# Tuning a nanobody against an anti-sigma factor antagonist

The target is an anti-sigma factor antagonist from an Armatimonadota bacterium, and the sequence used here may be one domain of it.

Target sequence: MNLRVEVDRDMPSPEMVIVRVEGEVDVYTSPRLKQEIVEQLNDGKTRIIVDLNSVEYLDSTALGVLIGGLKRARERGGDLQLICNNARILRIFEITGLTRIFQIHRSREEALAAPR

Starting nanobody (VHH): QVQLQESGGGLVQAGGSLRLSCAASGNNFVFLNMGWYRQAPGKERELVAGIALYGRPYYADSVKGRFTISRDNAKNTVYLQMNSLKPEDTAVYYCAVVALDQARGYEIKAYWGQGTQVTVSS

Predicted structure:
């Protein structure tokens, strides 16, 4: 049950950050992802992009963290978006209906090219 | 609204088994984590076991190897098989469900059952 969270601030704008997640996001590890998202918001990042392309396991515990992060970002006039090209992980968002509220990019390049 | 229907429980001798169940219902809800907490007299409510939607179960250390949680996603029902029961397992067991409200801004809230008494005699 290993989770690694890496923050990349080398972005086109100062309010933007990519949070890269590697490994497993479950009940034991999701608090660390939540803490990182909250820290980025407290550091003034209002456009947070969570990169899930290196996630090996994700269950509904992670969805709660991501929805909470989205709401916190939107309260500050920003957004929380995702990067995911893994069909199995994407299916979890589809069956819960969350593709309706998250903008999900397939790659880092797509996310950085997108308008707000 | 979310409704929880709990069943099971009762009195059993040490070494025995019981099975709890909890069925969740509600229009426009997705039930994410489901499971049980328990509260013995004079103690704080503590996690017993839970299971995420399309995910793996998790357990308190005190019940690992003795309790098994599972869920039927089509029925939104969670089951707790309690084996090798000990007197210290005596408590009120509360079904706990984390639900996503798809109709009201994707709000996430916890819902609790009324509780089921489990008593383990020596």
């Amino acid at each position: 049950m290993n989770l690694r969270v890496e923050v990349d601030r080398d972005m086109p704008s100062p309010e933007m950050v990519i949070v890269r997640v590697e490994g497993e996001v479950d009940v034991y590890t999701s608090p660390r992802l939540k803490q990182e998202i909250v820290e980025q918001l407290n550091d003034g990042k209002t456009r947070i992009i969570v990169d899930l392309n290196s996630v090996e396991y994700l269950d509904s515990t992670a969805l709660g963290v991501l929805i909470g992060g989205l709401k916190r970002a939107r309260e500050r006039g920003g957004d929380l978006q995702l990067i995911c090209n893994n069909a199995r992980i994407l299916r979890i968002f589809e069956i819960t209906g969350l593709t309706r509220i998250f903008q999900i990019h397939r790659s880092r390049e797509e996310a950085l090219a997108a308008p707000r | 609204q979310v409704q929880l229907q709990e069943s099971g429980g009762g009195l059993v001798q040490a070494g025995g088994s019981l099975r709890l169940s909890c069925a969740a219902s509600g229009n426009n809800f997705v039930f994410l984590n489901m499971g049980w907490y328990r509260q013995a007299p004079g103690k704080e409510r503590e996690l017993v076991a839970g299971i995420a939607l399309y995910g793996r179960p998790y357990y308190a250390d005190s019940v690992k190897g003795r309790f098994t949680i599972s869920r039927d996603n089509a029925k939104n029902t969670v089951y707790l098989q309690m084996n090798s029961l000990k007197p210290e397992d005596t408590a009120v067991y509360y079904c706990a469900v984390v639900a996503l409200d798809q109709a009201r801004g994707y709000e996430i809230k916890a819902y609790w059952g009324q509780g089921t008494q489990v008593t383990v005699s020596s």

Residues are numbered sequentially along each chain, not by an antibody scheme. The target's site combines a hydrophobic helical surface, including L63, I67, I92, I95, L98 and I101, with a more polar region around S60 and the loop residues E24, Y57 and D59. The starting nanobody reaches it with all three binding loops, CDR1, CDR2 and CDR3.

All structures and binding outcomes here are computed predictions, and none comes from an experiment. Each design makes one or more swaps in the nanobody and is compared with the working design, the best one up to that point.

## Design 1: N33H

Is N33H predicted to help, hurt or be neutral?

Neutral. In CDR1, N33 hydrogen-bonds to target S60. Histidine only grazes that serine, but binder L32 gains a backbone hydrogen bond to it, which may compensate. The working design keeps N33.

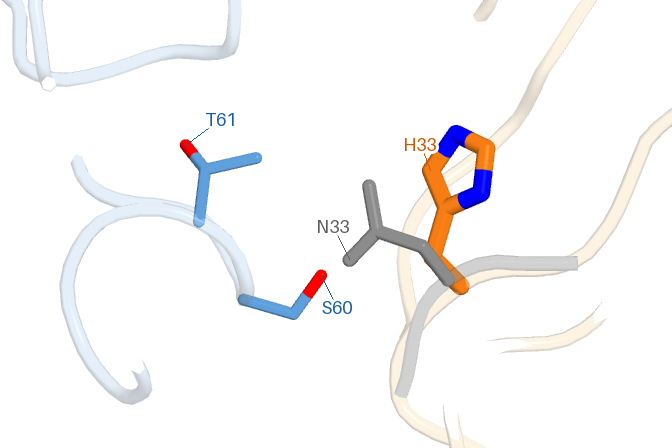
N33H beside target S60 and T61, with the old side chain gray, the new one orange and target residues blue. Here and below, any dashes link polar atoms that lie close in one sampled model; the text counts only contacts that most of the models share.

## Design 2: R56W

Does R56W leave predicted binding increased, decreased or unchanged?

Decreased, and sharply. R56 in CDR2 forms salt bridges with target E24 and D26, lies against target Y57 and makes a backbone hydrogen bond to it. With tryptophan, the nanobody has no reliable placement, plausibly because a neutral ring cannot pair with those acids. The swap is dropped.

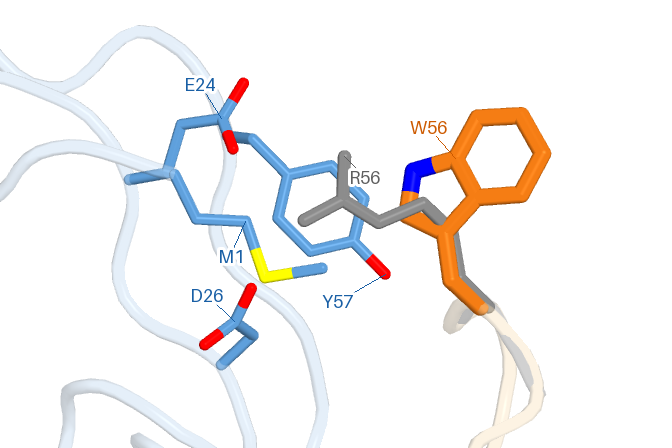
R56W laid onto the earlier design's pose, with target M1, E24, D26 and Y57.

## Design 3: L32N

Would one expect the L32N variant to bind less well than the working design?

Yes, much weaker binding is expected. L32 in CDR1 rests against target S60, whereas the asparagine variant finds no convincing fit. The two side chains are similar in size, so leucine's nonpolar character may be what matters. L32 stays.

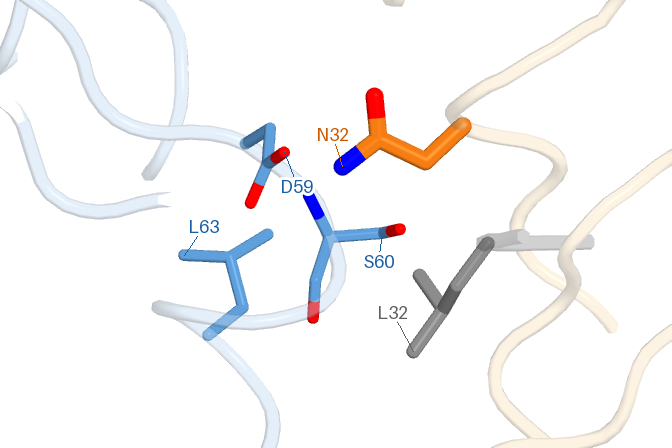
L32N with target D59, S60 and L63.

## Design 4: R56G

Can I make R56G without worrying about losing binding?

No, binding is predicted to drop steeply. Glycine removes the side chain that pairs with target E24 and D26 and leans on target Y57, and no dependable complex emerges. Added loop flexibility could compound the loss of charge. R56 stays.

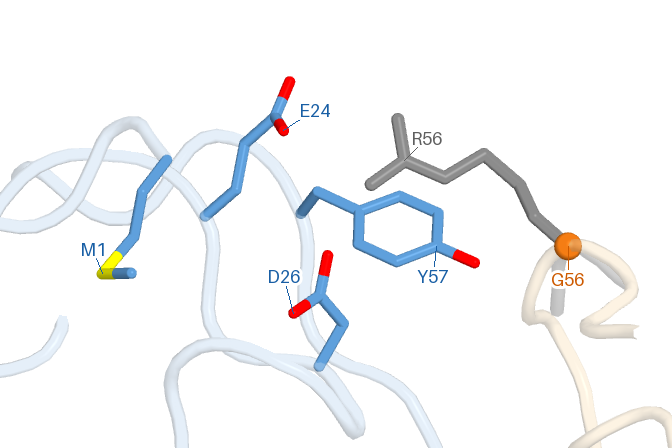
R56G with target M1, E24, D26 and Y57.

## Design 5: I108L

Does I108L hurt binding?

No, it is predicted to help. I108 in CDR3 contacts target I67, and leucine keeps that contact while also reaching target G64. Leucine branches farther from the backbone, which may let it cover the space that glycine leaves open on the helix. I108L enters the working design.

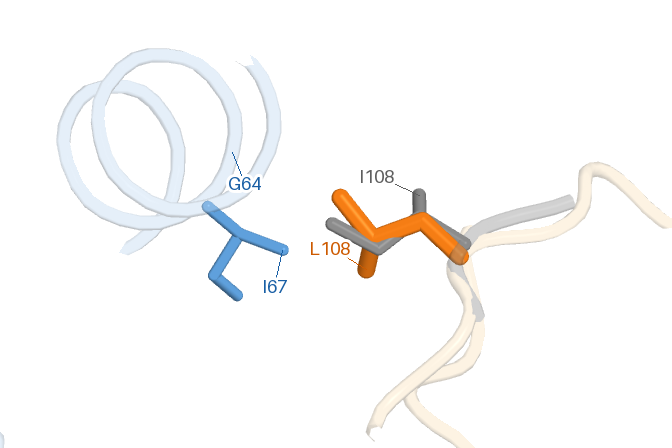
I108L with target G64 and I67.

## Design 6: Y106W

How does Y106W rate in the predictions: helpful, harmful or neutral?

Neutral. Both rings at this CDR3 position lie against target G97, L98 and I101. Tryptophan gives up tyrosine's hydrogen bond to the target G97 backbone, so either that bond adds little or the larger ring makes up for it. The working design keeps Y106.

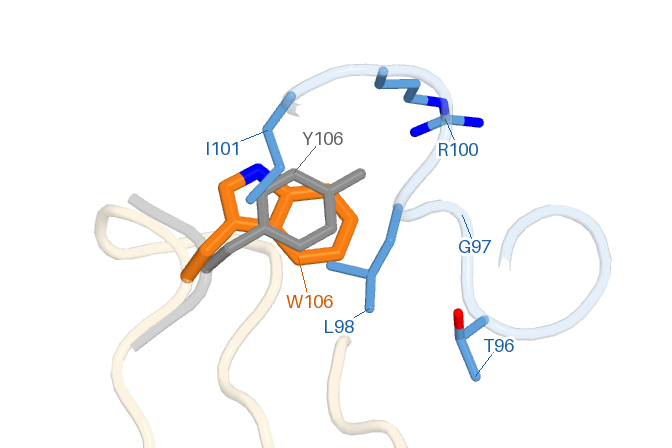
Y106W with target T96, G97, L98, R100 and I101.

## Design 7: A52F, R56G and Y58S

With A52F, R56G and Y58S together, is predicted binding increased, decreased or unchanged?

Greatly decreased. In CDR2, F52 adds target S60 and I92 to alanine's contact with target D59. However, G56 loses arginine's links to target E24, D26 and Y57, and S58 loses tyrosine's packing with target V27 and Y28.

The nanobody also shifts. Its Y54 picks up target R91 and its V98 meets target S60, while hydrogen bonds from N33 to target T61 and from L53 to target S60 disappear, as does the L108 contact with target G64. R56G is damaging alone and could account for the drop, but the other swaps are not isolated here. None is kept.

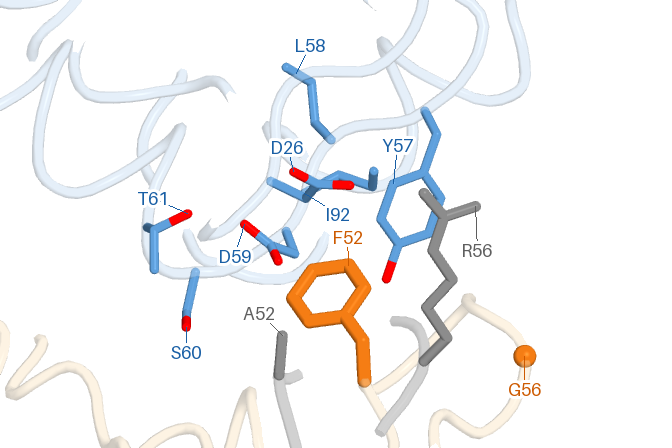
A52F and R56G with target D26, Y57, L58, D59, S60, T61 and I92.

## Design 8: Y58I

Is the Y58I variant expected to bind the target less well than the working design?

Yes, weaker binding is predicted. The binder's Y58 ring sits against target V27 and Y28, while isoleucine makes no lasting contact. Binder L100 gains target T96, but binder A52 leaves target D59, and hydrogen bonds from binder N33 and L53 to target T61 and S60, respectively, are lost. Hydrophobicity without the ring's reach seems insufficient, and Y58 stays.

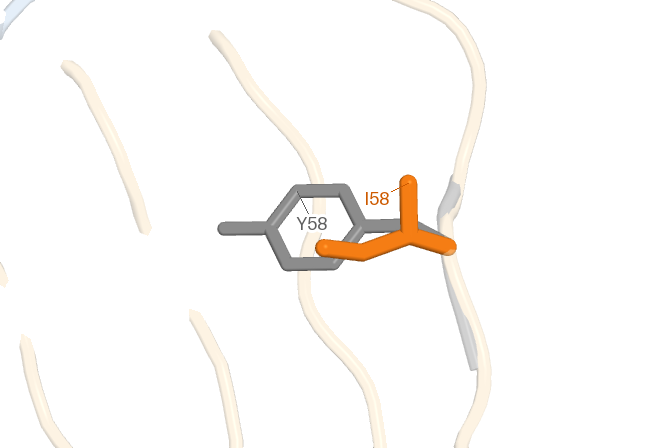
Y58I with the old binder laid onto the new pose and no target residue near enough to draw.

## Design 9: Y58N

Can I order Y58N without risking binding?

No, binding is expected to fall. Asparagine also fails to hold target V27 and Y28, and the contacts elsewhere change just as they do with isoleucine. That polar and nonpolar replacements fare alike suggests the missing ring is the problem. The swap is set aside.

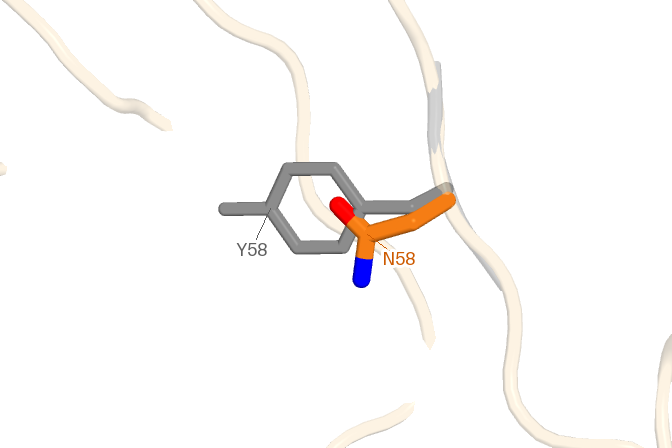
Y58N with the old binder laid onto the new pose and no target residue near enough to draw.

## Design 10: L53K

Does L53K harm the nanobody's binding?

Yes, severely, according to the prediction. L53 in CDR2 hydrogen-bonds through its backbone to target S60. Lysine offers the same backbone groups, yet the variant has no clear binding position. The side chain evidently matters too, perhaps by helping to seat the loop. L53 stays.

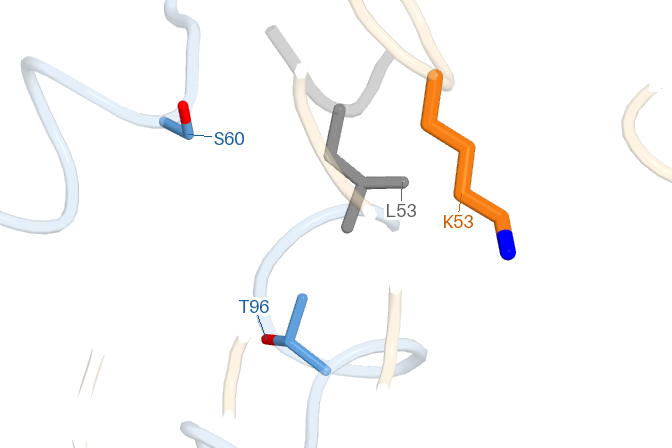
L53K with target S60 and T96.

## Design 11: L53K, Y58I and L108M

Do L53K, Y58I and L108M together help, hurt or make no difference?

They hurt predicted binding badly. The original residues engage target S60, the V27 and Y28 pair, and the G64 and I67 pair, respectively, but the variant cannot be placed with any certainty. L53K and Y58I are each harmful alone, so this says little about methionine at binder position 108. All three are dropped.

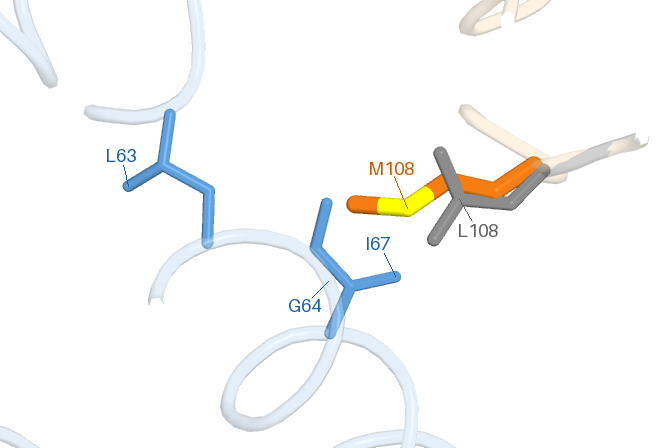
L108M laid onto the earlier design's pose, with target L63, G64 and I67.

## Design 12: L32P, R56L and Y58F

Is computed binding higher, lower or unchanged with L32P, R56L and Y58F?

Far lower. The old contacts with target S60, E24, D26, Y57, V27 and Y28 give way to an uncertain arrangement. Leucine cannot form arginine's salt bridges, and proline may distort CDR1. Phenylalanine preserves a ring, but its own effect cannot be read in this company. The working design is unchanged.

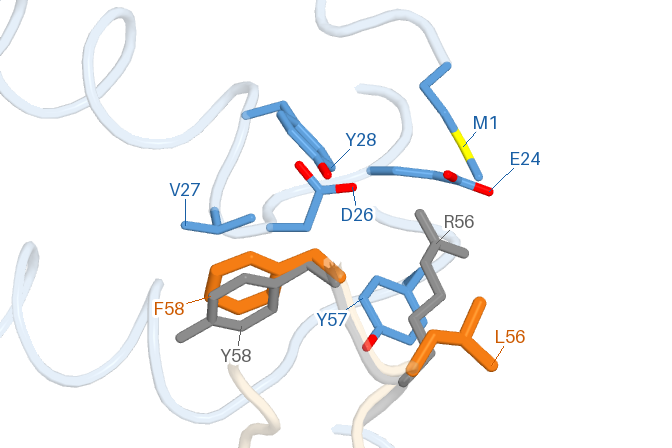
R56L and Y58F laid onto the earlier design's pose, with target M1, E24, D26, V27, Y28 and Y57.

## Design 13: Q102S

Should one expect Q102S to bind less well than the working design?

No, comparable binding is expected. Q102 in CDR3 hydrogen-bonds to the backbone of target T96, while the shorter serine has no consistent partner. That bond appears dispensable, perhaps because water can replace it at little cost. With nothing gained, Q102 stays.

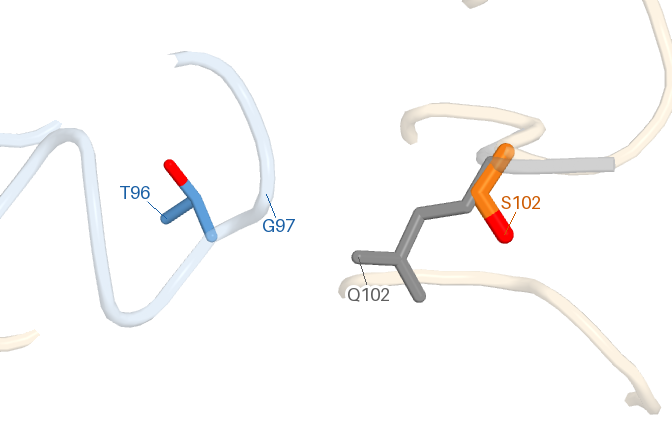
Q102S with target T96 and G97.

## Design 14: R56A

Can I use R56A and count on keeping binding?

No, a large loss is predicted. Alanine retains the backbone hydrogen bond to target Y57, but loses the packing against it and the salt bridges to target E24 and D26. Together with the tryptophan and glycine results, this points to arginine's long, charged side chain as the important part. R56 stays.

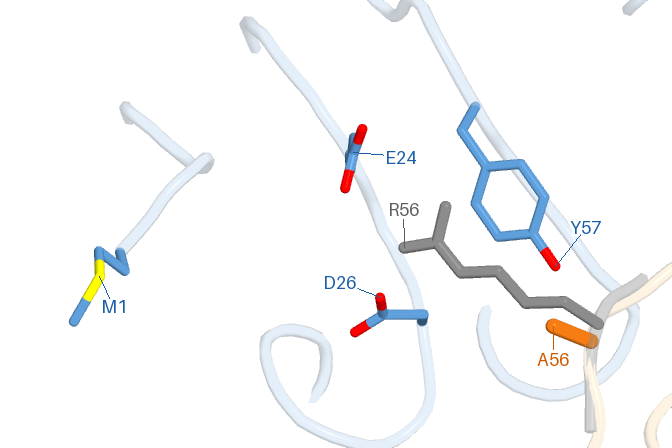
R56A with target M1, E24, D26 and Y57.

## Design 15: L53I

Does L53I hurt binding?

Yes, predicted binding is much worse. Leucine's backbone hydrogen bonding to target S60 disappears, and isoleucine makes no stable contact in its place. Since both lysine and this equally hydrophobic isomer do poorly, the position probably depends on leucine's shape. The swap is not kept.

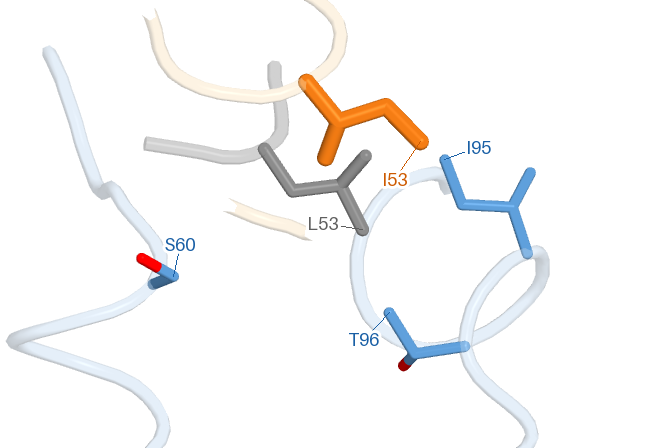
L53I with target S60, I95 and T96.

## Design 16: Y54L, Y106W and L108I

Taken together, are Y54L, Y106W and L108I predicted to be helpful, harmful or neutral?

Helpful. In CDR2, position 54 trades target I95 for I92. Binder W106 loses the hydrogen bond to target G97 but adds target R100 to its packing with G97, L98 and I101. Binder position 108, isoleucine again, touches target L63 and I67 instead of G64 and I67.

Elsewhere, binder L53 gains target I95 and binder L100 gains target T96. Binder N33 loses its hydrogen bonds to target S60 and T61, and binder A52 leaves target D59. Better nonpolar packing on the helices may outweigh those losses. Y106W alone is neutral, L108I reverses an earlier gain and Y54L is untested alone, so no single swap can claim the credit. All three enter the working design.

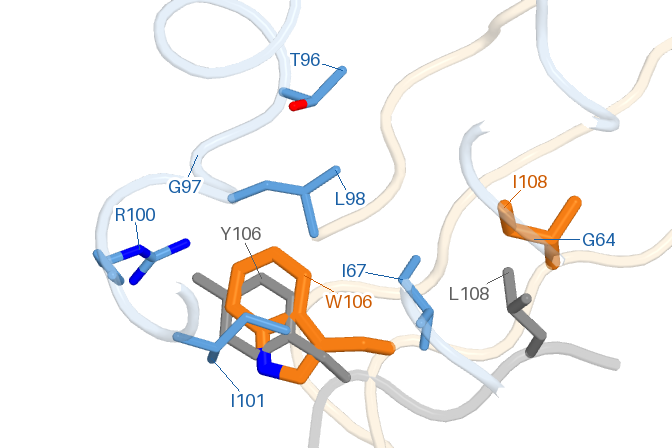
Y106W and L108I with target G64, I67, T96, G97, L98, R100 and I101.

## Design 17: N33D

Does N33D increase predicted binding, decrease it or leave it unchanged?

It increases it. In the working design, N33 only brushes target S60. Aspartate puts a negative charge near target D59, which would ordinarily be unfavorable, so the contacts do not explain the gain. N33D is carried forward.

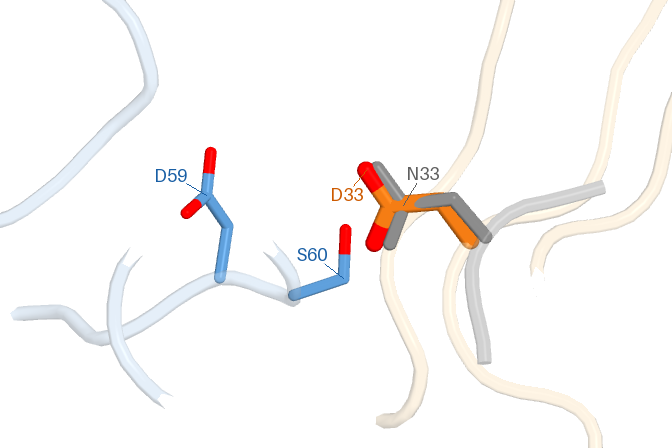
N33D with target D59 and S60.

## Design 18: L100F

Would one expect L100F to weaken binding relative to the working design?

Yes, much weaker binding is expected. Leucine and phenylalanine at this CDR3 position both contact target T96 and L98, but the variant loses the salt bridge between binder E107 and target K71. The bulkier ring may push the rest of the loop out of place. L100 stays.

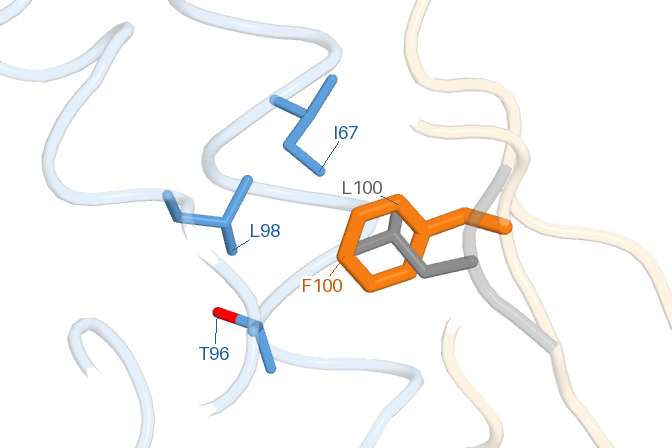
L100F with target I67, T96 and L98.

## Design 19: L53H, L100V and Q102Y

Can I order L53H, L100V and Q102Y together without worrying about binding?

No, binding is predicted to fall a long way. In the working design, L53 meets target I95, L100 meets target T96 and L98, and Q102 bonds to the target T96 backbone. The variant settles into no trustworthy orientation. Earlier swaps at position 53 make histidine a suspect, but its effect cannot be separated from the others. None is kept.

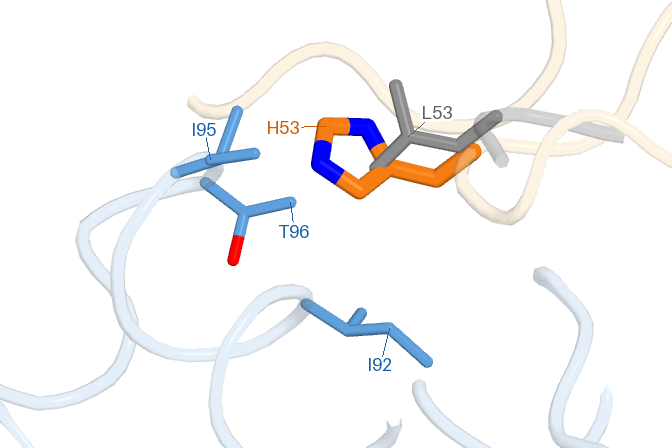
L53H with target I92, I95 and T96.

## Which design is best overall?

Design 17 is the best, with a well-defined modelled interface and far better predicted binding than the starting nanobody. It carries N33D, Y54L and Y106W, and position 108 is back to its original isoleucine.

Final sequence: QVQLQESGGGLVQAGGSLRLSCAASGNNFVFLDMGWYRQAPGKERELVAGIALLGRPYYADSVKGRFTISRDNAKNTVYLQMNSLKPEDTAVYYCAVVALDQARGWEIKAYWGQGTQVTVSS

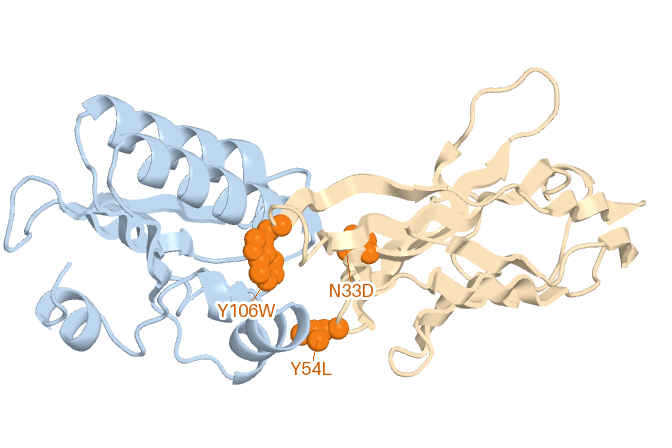
The whole final complex, with the target pale blue, the binder pale orange and side chains that differ from the start as orange spheres.

## What does this target want from a binder?

At the polar side of the site, the predictions favor arginine at binder position 56, which in the final complex pairs with target E24 and lies against target Y57. They favor leucine at binder position 32, against target S60 and L63, and at 53, against target I95. Tyrosine at binder position 58 outperforms isoleucine and asparagine, although it is not among the final contacts.

Across the helices, they favor well-fitted hydrophobic side chains. Binder L100 covers target T96 and L98, while L54, W106 and I108, favored as a set, meet target R88 and I92, the stretch from G97 to I101, and L63 and I67, respectively. Binder E107 adds a salt bridge to target K71. Aspartate is preferred at binder position 33 in this setting for reasons that remain unclear, and the hydrogen bond from binder Q102 appears optional.

The predictions argue against replacing the binder's R56, putting asparagine at 32, removing the ring at 58 or enlarging 100 to phenylalanine. They also warn against altering binder L53, where even isoleucine brings a large predicted loss.